# Tuning a nanobody against a bacterial response regulator

The starting design was a 118-residue nanobody modelled against a response regulator transcription factor from Pseudomonadota.

Target sequence: MPTAIIADDEDLPRSELRRMLAELWPALDILAECEHGADALEAIQQRRPDIAFLDIRMPGISGLDVAHAVNGRCHAVFTTAYENHALEAFEAGAIDYLLKPIARERLQQAVARLQERLDAAKPAPDLTGLMAELDRRLRPLEAAKRITWISASVGDVIKLFPVDDILFFESDEKYTRVVSRDDEAHVRKPLRELLEGLDPERFWQIHRGVVVRADAIARARRDEMGRITVEIRGRDDKLKVSQAYAWRFRTM

Starting nanobody: EVQLVESGGRLVRTGGSLRLSCAASGSTSSLYLMGWFRQAPGKEREVVALIERDSSNSWHADFVKGRFTISRDNAKNTVYLQMNSLKPEDTAVYYCAARVFNSFYLYWGQGTQVTVSS

Folding the sequences together gives this model.
């Protein structure tokens, strides 16, 4: 019986992949679903799945970090929201990937390839060279993308938010709320894409859907269960900190 | 940009101990993930241990569990690898690696040689 794990920090893409695999590959036993890379590494080490479905970008230890660490121990299938030239390296290396939102036809093709490899008892491919090439290609793209202002369309009006005025971002599945001292708006650009252009010393991700300006934090409060909430200077907002990001608030 | 400098690699006898250090400089306030990899001659680079900025969130490969411990001193921007009960198969160049927040690629150090003799 073939076995797999799924690692993705977002609930909807993770549950959608599980549902589609149940339809397309009912014999596949999903041993674990992981929300971050540390859990995925441990699950792969302990459970030794045949296959790992890995979101490339996860907080902390990313899917690429996981693939690098487990190199050759299981068949990796990457899921990604990236549509740029980096995907050409995956295709050139014959590395399975799935663009989110996952198309049924693409998943069906990946399942067929995986079934064939498992039936033939072929070893998982060595990803070392490809990982180094992807690492080299992706670095310049991230460095080139610092943003200085964000525009939001509200009816016939365009609101401009200088990055220096922004206090925090809060996202759901469809749009990102941008909040400054005096104004706020929603933008269609996903928080993940906005993060790529933000200075990580100035803007801290504290939750999968929340990014806050570090110097806008008035205090962080810990409850009896260890959960952390961030309070913003001059506002009543209470922003939750997930466990993957709690490290920002450890005492010195 | 982040720069990583490893130190502490040397020749030790089987059963011995060694501590590796990796000092980070540059844009260090955004360091998120650090770790140790190793590469023996003729073999591929493999992960030894990873640690997030919160020291309670670390991971070690099975071949070093119970023998090696990764730790981190955020005040010094330094990550350590305490290596106990060394074996000849631990002979390798050990590389420090780090990833900053909002990046999926790793910065690498130059490596430090560890040699374990019989």
């Amino acid at each position: 019986m073939p076995t797999a794990i799924i690692a993705d920090d977002e609930d909807l893409p993770r549950s959608e992949l599980r549902r589609m695999l149940a339809e397309l590959w009912p014999a596949l036993d999903i041993l674990a679903e992981c929300e971050h890379g540390a859990d995925a590494l441990e699950a792969i080490q302990q459970r030794r799945p045949d296959i790992a479905f890995l979101d490339i970008r996860m907080p902390g230890i990313s899917g690429l970090d996981v693939a690098h660490a487990v190199n050759g121990r299981c068949h990796a299938v990457f899921t990604t929201a990236y549509e740029n030239h980096a995907l050409e390296a995956f295709e050139a290396g014959a590395i399975d990937y799935l663009l989110k939102p996952i198309a049924r036809e693409r998943l069906q093709q990946a399942v067929a390839r995986l079934q064939e490899r498992l039936d033939a008892a072929k070893p998982a491919p060595d990803l070392t060279g490809l990982m180094a090439e992807l690492d080299r290609r992706l670095r310049p793209l991230e460095a080139a993308k610092r943003i200085t202002w964000i525009s939001a369309s509200v009816g016939d009006v365009i609101k401009l938010f200088p990055v220096d005025d922004i206090l925090f971002f809060e996202s759901d599945e469809k749009y990102t709320r941008v909040v400054s001292r005096d104004d706020e708006a929603h933008v269609r650009k996903p928080l993940r894409e906005l993060l790529e252009g933000l200075d990580p010393e100035r803007f801290w991700q504290i939750h999968r859907g929340v990014v806050v300006r570090a110097d806008a934090i008035a205090r962080a409060r810990r409850d009896e269960m260890g959960r952390i909430t961030v309070e913003i200077r001059g506002r009543d907002d209470k922003l939750k900190v997930s466990q993957a990001y709690a490290w920002r608030f450890r005492t010195m | 940009e982040v720069q990583l400098v490893e130190s502490g690699g040397r020749l030790v006898r089987t059963g011995g101990s060694l501590r590796l250090s990796c000092a980070a400089s540059g844009s260090t306030s955004s360091l998120y993930l650090m770790g140790w990899f190793r590469q023996a001659p003729g073999k591929e680079r493999e992960v030894v241990a990873l640690i997030e900025r919160d020291s309670s969130n670390s991971w070690h490969a099975d071949f070093v569990k119970g023998r090696f411990t990764i730790s981190r001193d955020n005040a010094k921007n330094t990550v350590y690898l305490q290596m106990n009960s060394l074996k000849p198969e631990d002979t390798a160049v050990y590389y420090c690696a780090a990833r900053v927040f909002n990046s999926f690629y790793l910065y690498w150090g130059q490596g430090t040689q560890v040699t374990v003799s019989s």

Every structure and binding outcome here came from computation, not experiment. Numbering runs sequentially along each chain, without an antibody scheme.

The nanobody gathered around the target's Gly60 loop and the adjoining helix. From CDR3, Arg99 formed a salt bridge with target Asp65, Phe104 nestled among residues including target Leu64, Tyr82 and Leu138, and Tyr105 lay against target Asp135 and Arg139. From CDR2, Arg53 met target Trp247 and Trp59 covered target Leu41, while framework Asp62 and Lys65 reached target Gln45 and Glu42, respectively.

Each candidate was made from, and compared with, the parent sequence, meaning the best design up to that point.

## Candidate 1: Tyr105Pro

Tyr105Pro, in CDR3, left predicted binding essentially unchanged and was not kept. Proline rested against target Asp135 and Arg139 just as tyrosine had, suggesting that the aromatic ring offered little net advantage on this helix.

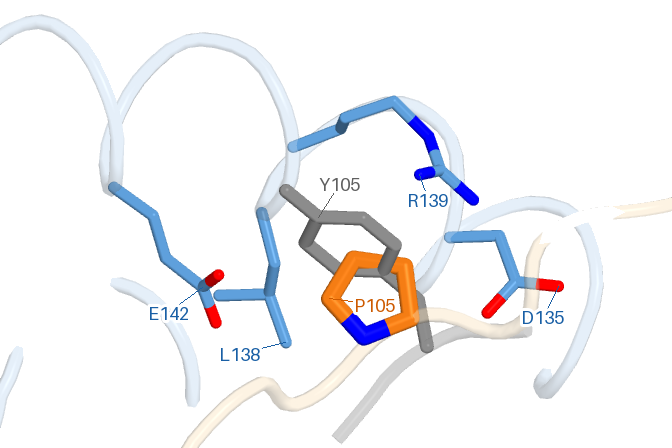
Tyr105Pro beside target Asp135 and Arg139, with the old side chain gray, the new one orange and target residues blue. Only one of the repeated predictions is pictured each time, with dashes for its possible hydrogen bonds; the description keeps to bonds found in a majority of the models.

## Candidate 2: Val100Leu

With Val100Leu in CDR3, the nanobody was predicted to bind more tightly, and this became the parent sequence. Valine had made no consistent contact, whereas the longer leucine grazed target Pro200. Binder Phe101 meanwhile traded Pro200 for target Tyr245, so the benefit may have come from rearranged packing nearby.

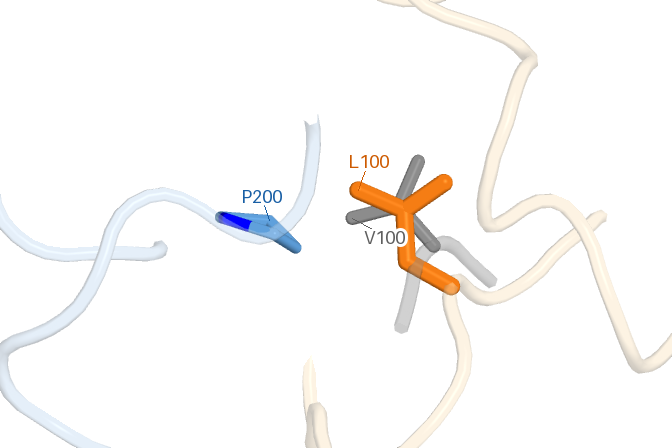
Val100Leu near target Pro200.

## Candidate 3: Arg99Lys and Tyr107Ile

The CDR3 pair Arg99Lys and Tyr107Ile was predicted to bind far more weakly and was dropped. No reliable complex emerged. Arginine had both paired with target Asp65 and hydrogen-bonded to the Gly60 backbone, a double role that lysine's single amino group may fill poorly. Binder Tyr107 had no lasting target contact, but its mutation could also have contributed.

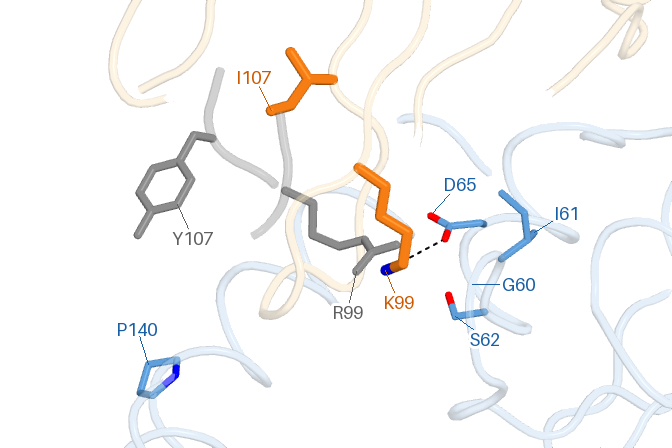
Arg99Lys and Tyr107Ile with target Gly60, Asp65 and Pro140.

## Candidate 4: Arg53Tyr

Arg53Tyr, in CDR2, made predicted binding much weaker, so arginine stayed. It had leaned on target Trp247, and the mutant could not be placed with confidence. Tryptophan rings attract positive groups, and losing that attraction is one plausible explanation.

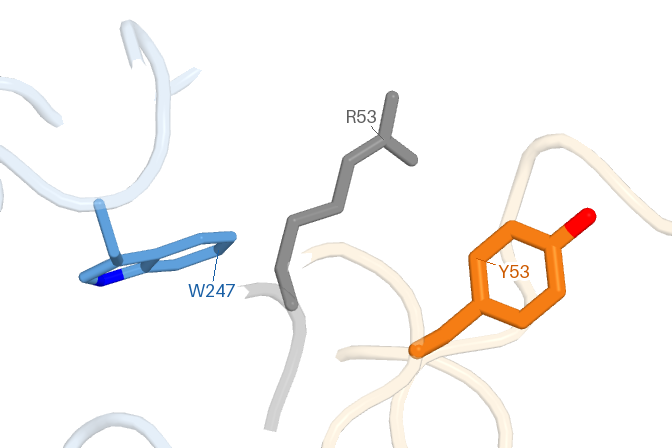
Arg53Tyr beside target Trp247.

## Candidate 5: Tyr105Ser

The Tyr105Ser candidate was predicted to bind far more tightly and became the parent sequence, retaining Val100Leu. Tyrosine had lain across target Asp135 and Arg139, hydrogen-bonding to the latter. With serine, the nanobody repositioned: residue 105 hydrogen-bonded to the backbones of target Met131 and Ala132, and to Asp135 through both its own backbone and its side chain.

A small hydroxyl-bearing residue probably let CDR3 draw close to this helix and bond to it, which proline, lacking a hydrogen-bond donor, could not do in the same way. The gain came despite losses elsewhere, including binder Arg99's bond to target Gly60 and binder Phe101's contact with target Tyr245.

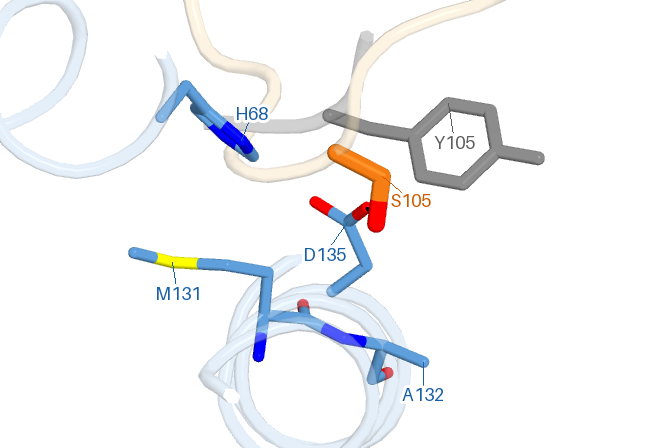
Tyr105Ser with target Met131, Ala132 and Asp135, the old binder overlaid on the new pose.

## Candidate 6: Ser29Phe and Leu106Arg

Combining Ser29Phe in CDR1 with Leu106Arg in CDR3 weakened predicted binding, and neither was kept. Leucine had rested on target His68; arginine hydrogen-bonded to it and formed a salt bridge with target Asp65. However, phenylalanine gave up serine's faint contact with target Glu201, the nanobody moved, and binder Tyr32 lost its hold on target Gly60. An attractive new salt bridge did not ensure a better interface overall.

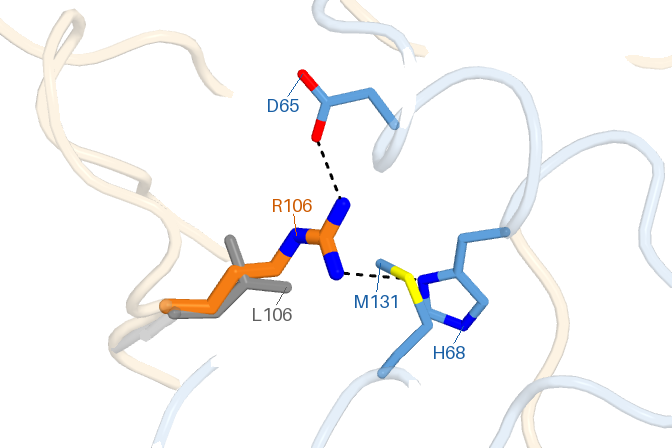
Leu106Arg with target Asp65, His68 and Met131, the old binder overlaid on the new pose.

## Candidate 7: Leu106Arg

Carrying Leu106Arg alone, the nanobody was predicted to bind far more weakly, and the parent sequence stood. No dependable arrangement was found once leucine left its place against target His68. A long, charged side chain may have been hard to accommodate there.

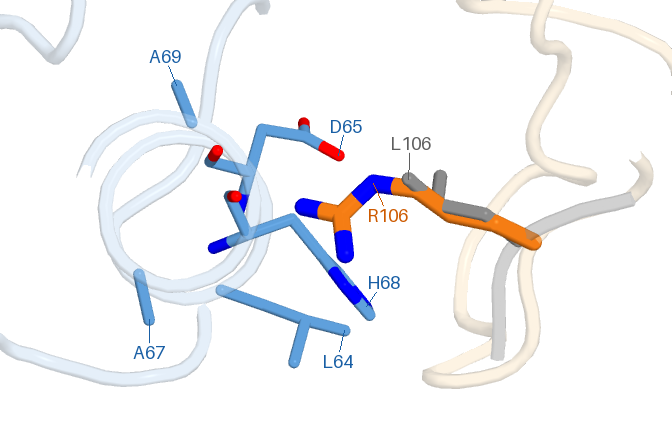
Leu106Arg overlaid on the parent's pose, near target Asp65, His68 and Ala69.

## Candidate 8: Ser29Phe

Ser29Phe by itself sharply weakened predicted binding and was discarded. The mutant's placement was uncertain, and serine's glancing contact with target Glu201 did not explain so large a loss. Each half of candidate 6 thus fared worse than the pair, a warning against simply adding up effects.

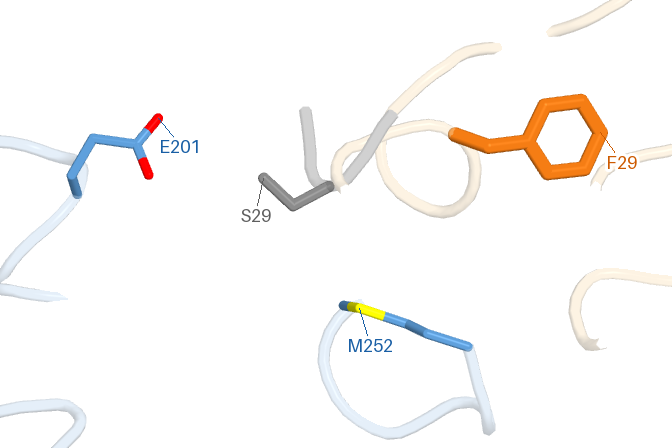
Ser29Phe overlaid on the parent's pose, near target Glu201 and Met252.

## Candidate 9: Ser29Arg and Ser105Asp

Together, Ser29Arg and Ser105Asp gave a nanobody predicted to bind much more weakly, so both serines remained. No trustworthy complex was obtained. Aspartate would remove the hydroxyl donor at binder position 105 and bring negative charge toward target Asp135. That is a reasonable suspect, but position 29, near target Glu201, had also proved sensitive, and neither mutation was tested alone.

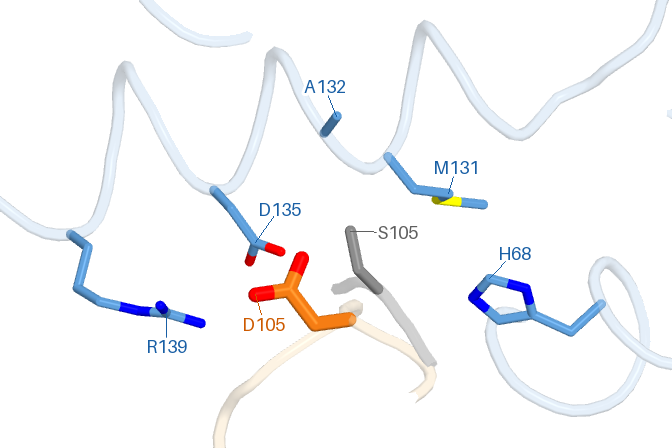
Ser105Asp overlaid on the parent's pose, near target Met131, Ala132 and Asp135.

## Candidate 10: Phe104Leu

Predicted binding fell steeply with Phe104Leu in CDR3, which was not adopted. Phenylalanine had occupied a largely hydrophobic patch including target Leu64, Tyr82, Met131, Leu134 and Leu138, while its backbone bonded to target His68 and Asp135. The smaller leucine may have filled this space less well, although there was no reliable model to inspect.

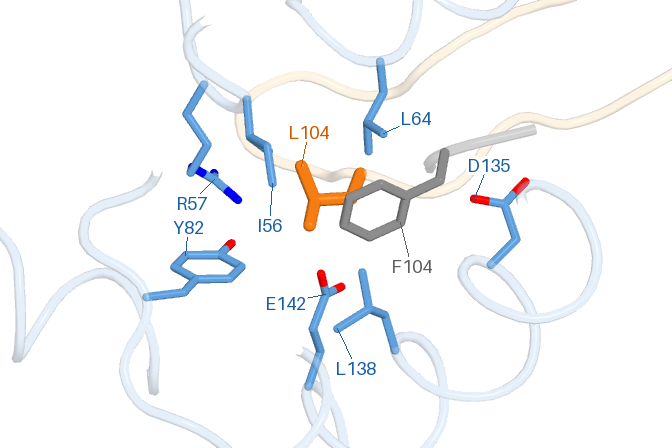
Phe104Leu among target Leu64, Tyr82, Asp135 and Leu138.

## Candidate 11: Tyr32Ser and Glu52Asp

With Tyr32Ser in CDR1 and Glu52Asp in CDR2, the nanobody was predicted to bind more tightly, and both joined the parent sequence. Serine lost tyrosine's contacts with target Gly60. Aspartate still touched Gly60 but gave up glutamate's packing and hydrogen bond with target Ile61, which binder Leu33 and Asn57 now contacted. Shorter side chains may have let these neighbours settle against the loop, though neither mutation could be credited separately.

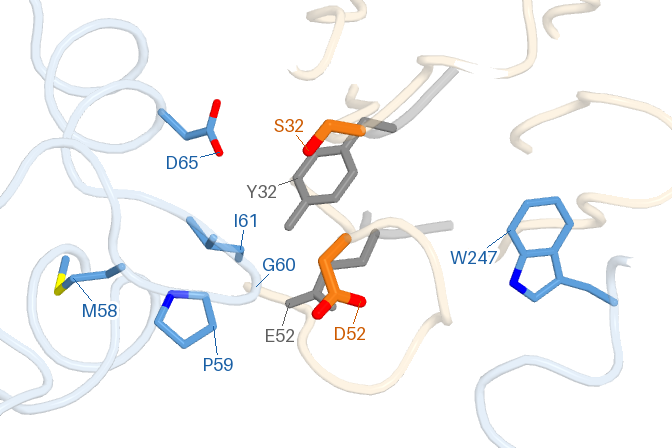
Glu52Asp and Tyr32Ser around target Pro59, Gly60 and Ile61.

## Candidate 12: Leu106Asn

Leu106Asn led to far weaker predicted binding and was set aside. Asparagine still lay against target His68, but binder Ser105 lost its bonds to the backbones of target Met131 and Ala132. Leucine may therefore have helped hold its neighbour in position.

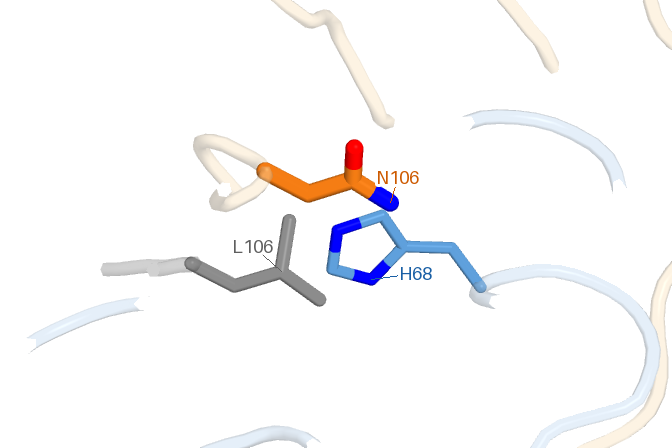
Leu106Asn beside target His68.

## Candidate 13: Asn57Ser and Phe104Leu

A candidate pairing Asn57Ser in CDR2 with Phe104Leu was predicted to bind about as tightly as the parent sequence, which was retained. Serine only brushed target Ala38, Gly60 and Ile61, where asparagine had sat against Ile61. Leucine kept most of phenylalanine's partners, exchanging target Tyr82 for Phe90. Binder Ser105 lost its bonds to the target backbone, but new hydrogen bonds, from binder Ser29 to target Arg248 and binder Ser103 to target Asp135, may have compensated.

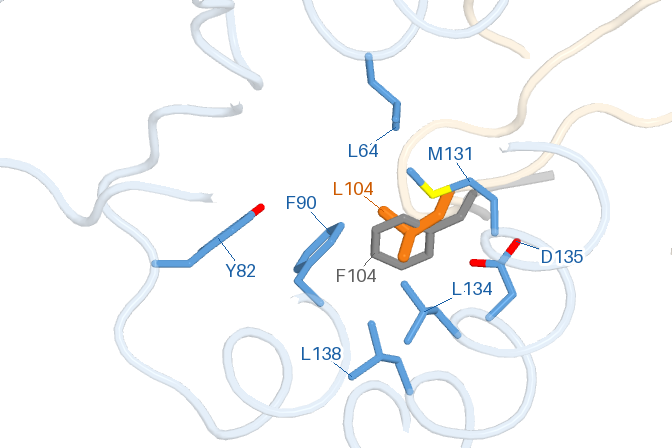
Phe104Leu among target Leu64, Tyr82, Phe90 and Met131.

## Candidate 14: Phe104Leu

Made alone in this parent sequence, Phe104Leu was predicted to weaken binding greatly, so phenylalanine stayed. Leucine preserved the backbone bonds to target His68 and Asp135 but no longer reached Tyr82 or Met131, and binder Ser105 again lost its bonds to the target backbone. The ring probably both filled the patch and braced CDR3. Asn57Ser had apparently offset its loss in candidate 13.

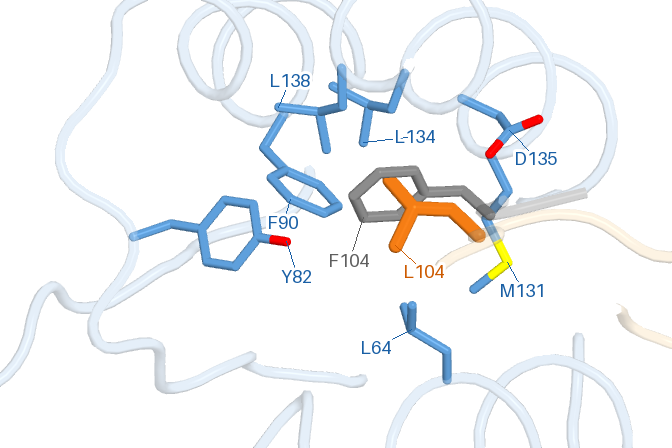
Phe104Leu with target Tyr82, Met131, Leu134 and Leu138.

## Candidate 15: Leu106Tyr

The Leu106Tyr candidate was predicted to bind more weakly and was not carried forward. Tyrosine exchanged leucine's contact with target His68 for a hydrogen bond to Asp65 and packing against Met131. The nanobody settled differently, gaining some CDR3 contacts but losing those of binder Asn57 with target Ile61 and binder Trp59 with target Glu42. Making room for the ring seemingly came at CDR2's expense.

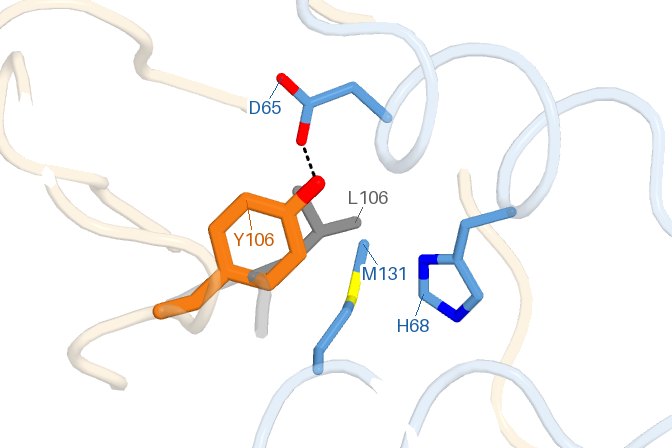
Leu106Tyr with target Asp65, His68 and Met131.

## Candidate 16: Leu106Lys

Leu106Lys produced much weaker predicted binding, leaving the parent sequence in place. Leucine had sat against target His68, whereas the lysine mutant found no convincing placement. All four replacements tried here introduced a polar or charged group, suggesting a preference for a moderately sized nonpolar side chain.

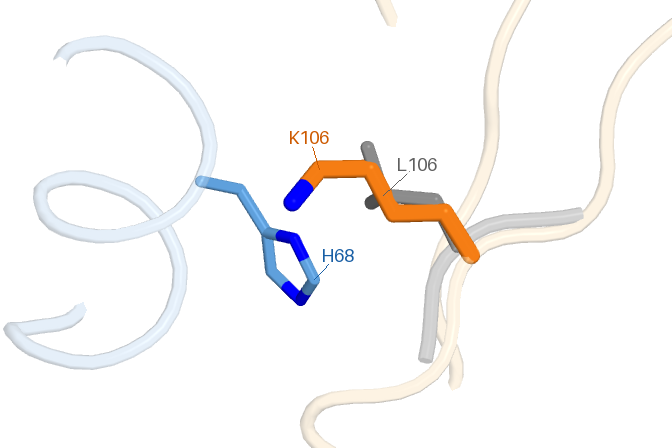
Leu106Lys overlaid on the parent's pose, beside target His68.

## The best design: Tyr32Ser, Glu52Asp, Val100Leu and Tyr105Ser

Candidate 11 was the best overall. It was predicted to bind far more tightly than the starting design, and its interface was modelled with confidence.

Final nanobody: EVQLVESGGRLVRTGGSLRLSCAASGSTSSLSLMGWFRQAPGKEREVVALIDRDSSNSWHADFVKGRFTISRDNAKNTVYLQMNSLKPEDTAVYYCAARLFNSFSLYWGQGTQVTVSS

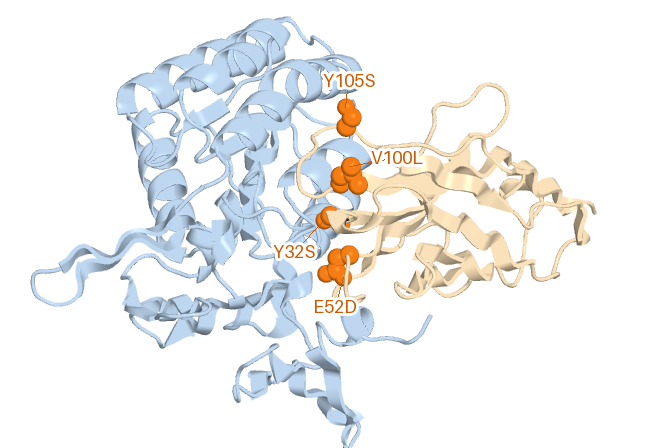
The whole final complex, with the target pale blue, the binder pale orange and side chains that differ from the start as orange spheres.

## What this target wants from a binder

The predictions favored an interface carried by binder positions 104 to 106: an aromatic ring at 104 for the hydrophobic patch around target Leu64 and Leu138, a small hydrogen-bond donor at 105 for target Met131, Ala132 and Asp135, and leucine at 106 against target His68. They also supported keeping Arg53 against target Trp247 and, less directly, Arg99 opposite target Asp65. Leucine was preferred over valine at 100, as were shorter side chains at 32 and 52, taken together, near the target's Gly60 loop. Binder Trp59, Asp62 and Lys65 engaged the target helix around Glu42 but were never varied.

The predictions argued against polar or charged groups at 106, phenylalanine at 29, tyrosine at 53, shrinking Phe104 on its own and, tentatively, negative charge at 105. More broadly, they favored preserving Ser105's hydrogen bonds to the target backbone, since no candidate that lost them improved on its parent sequence.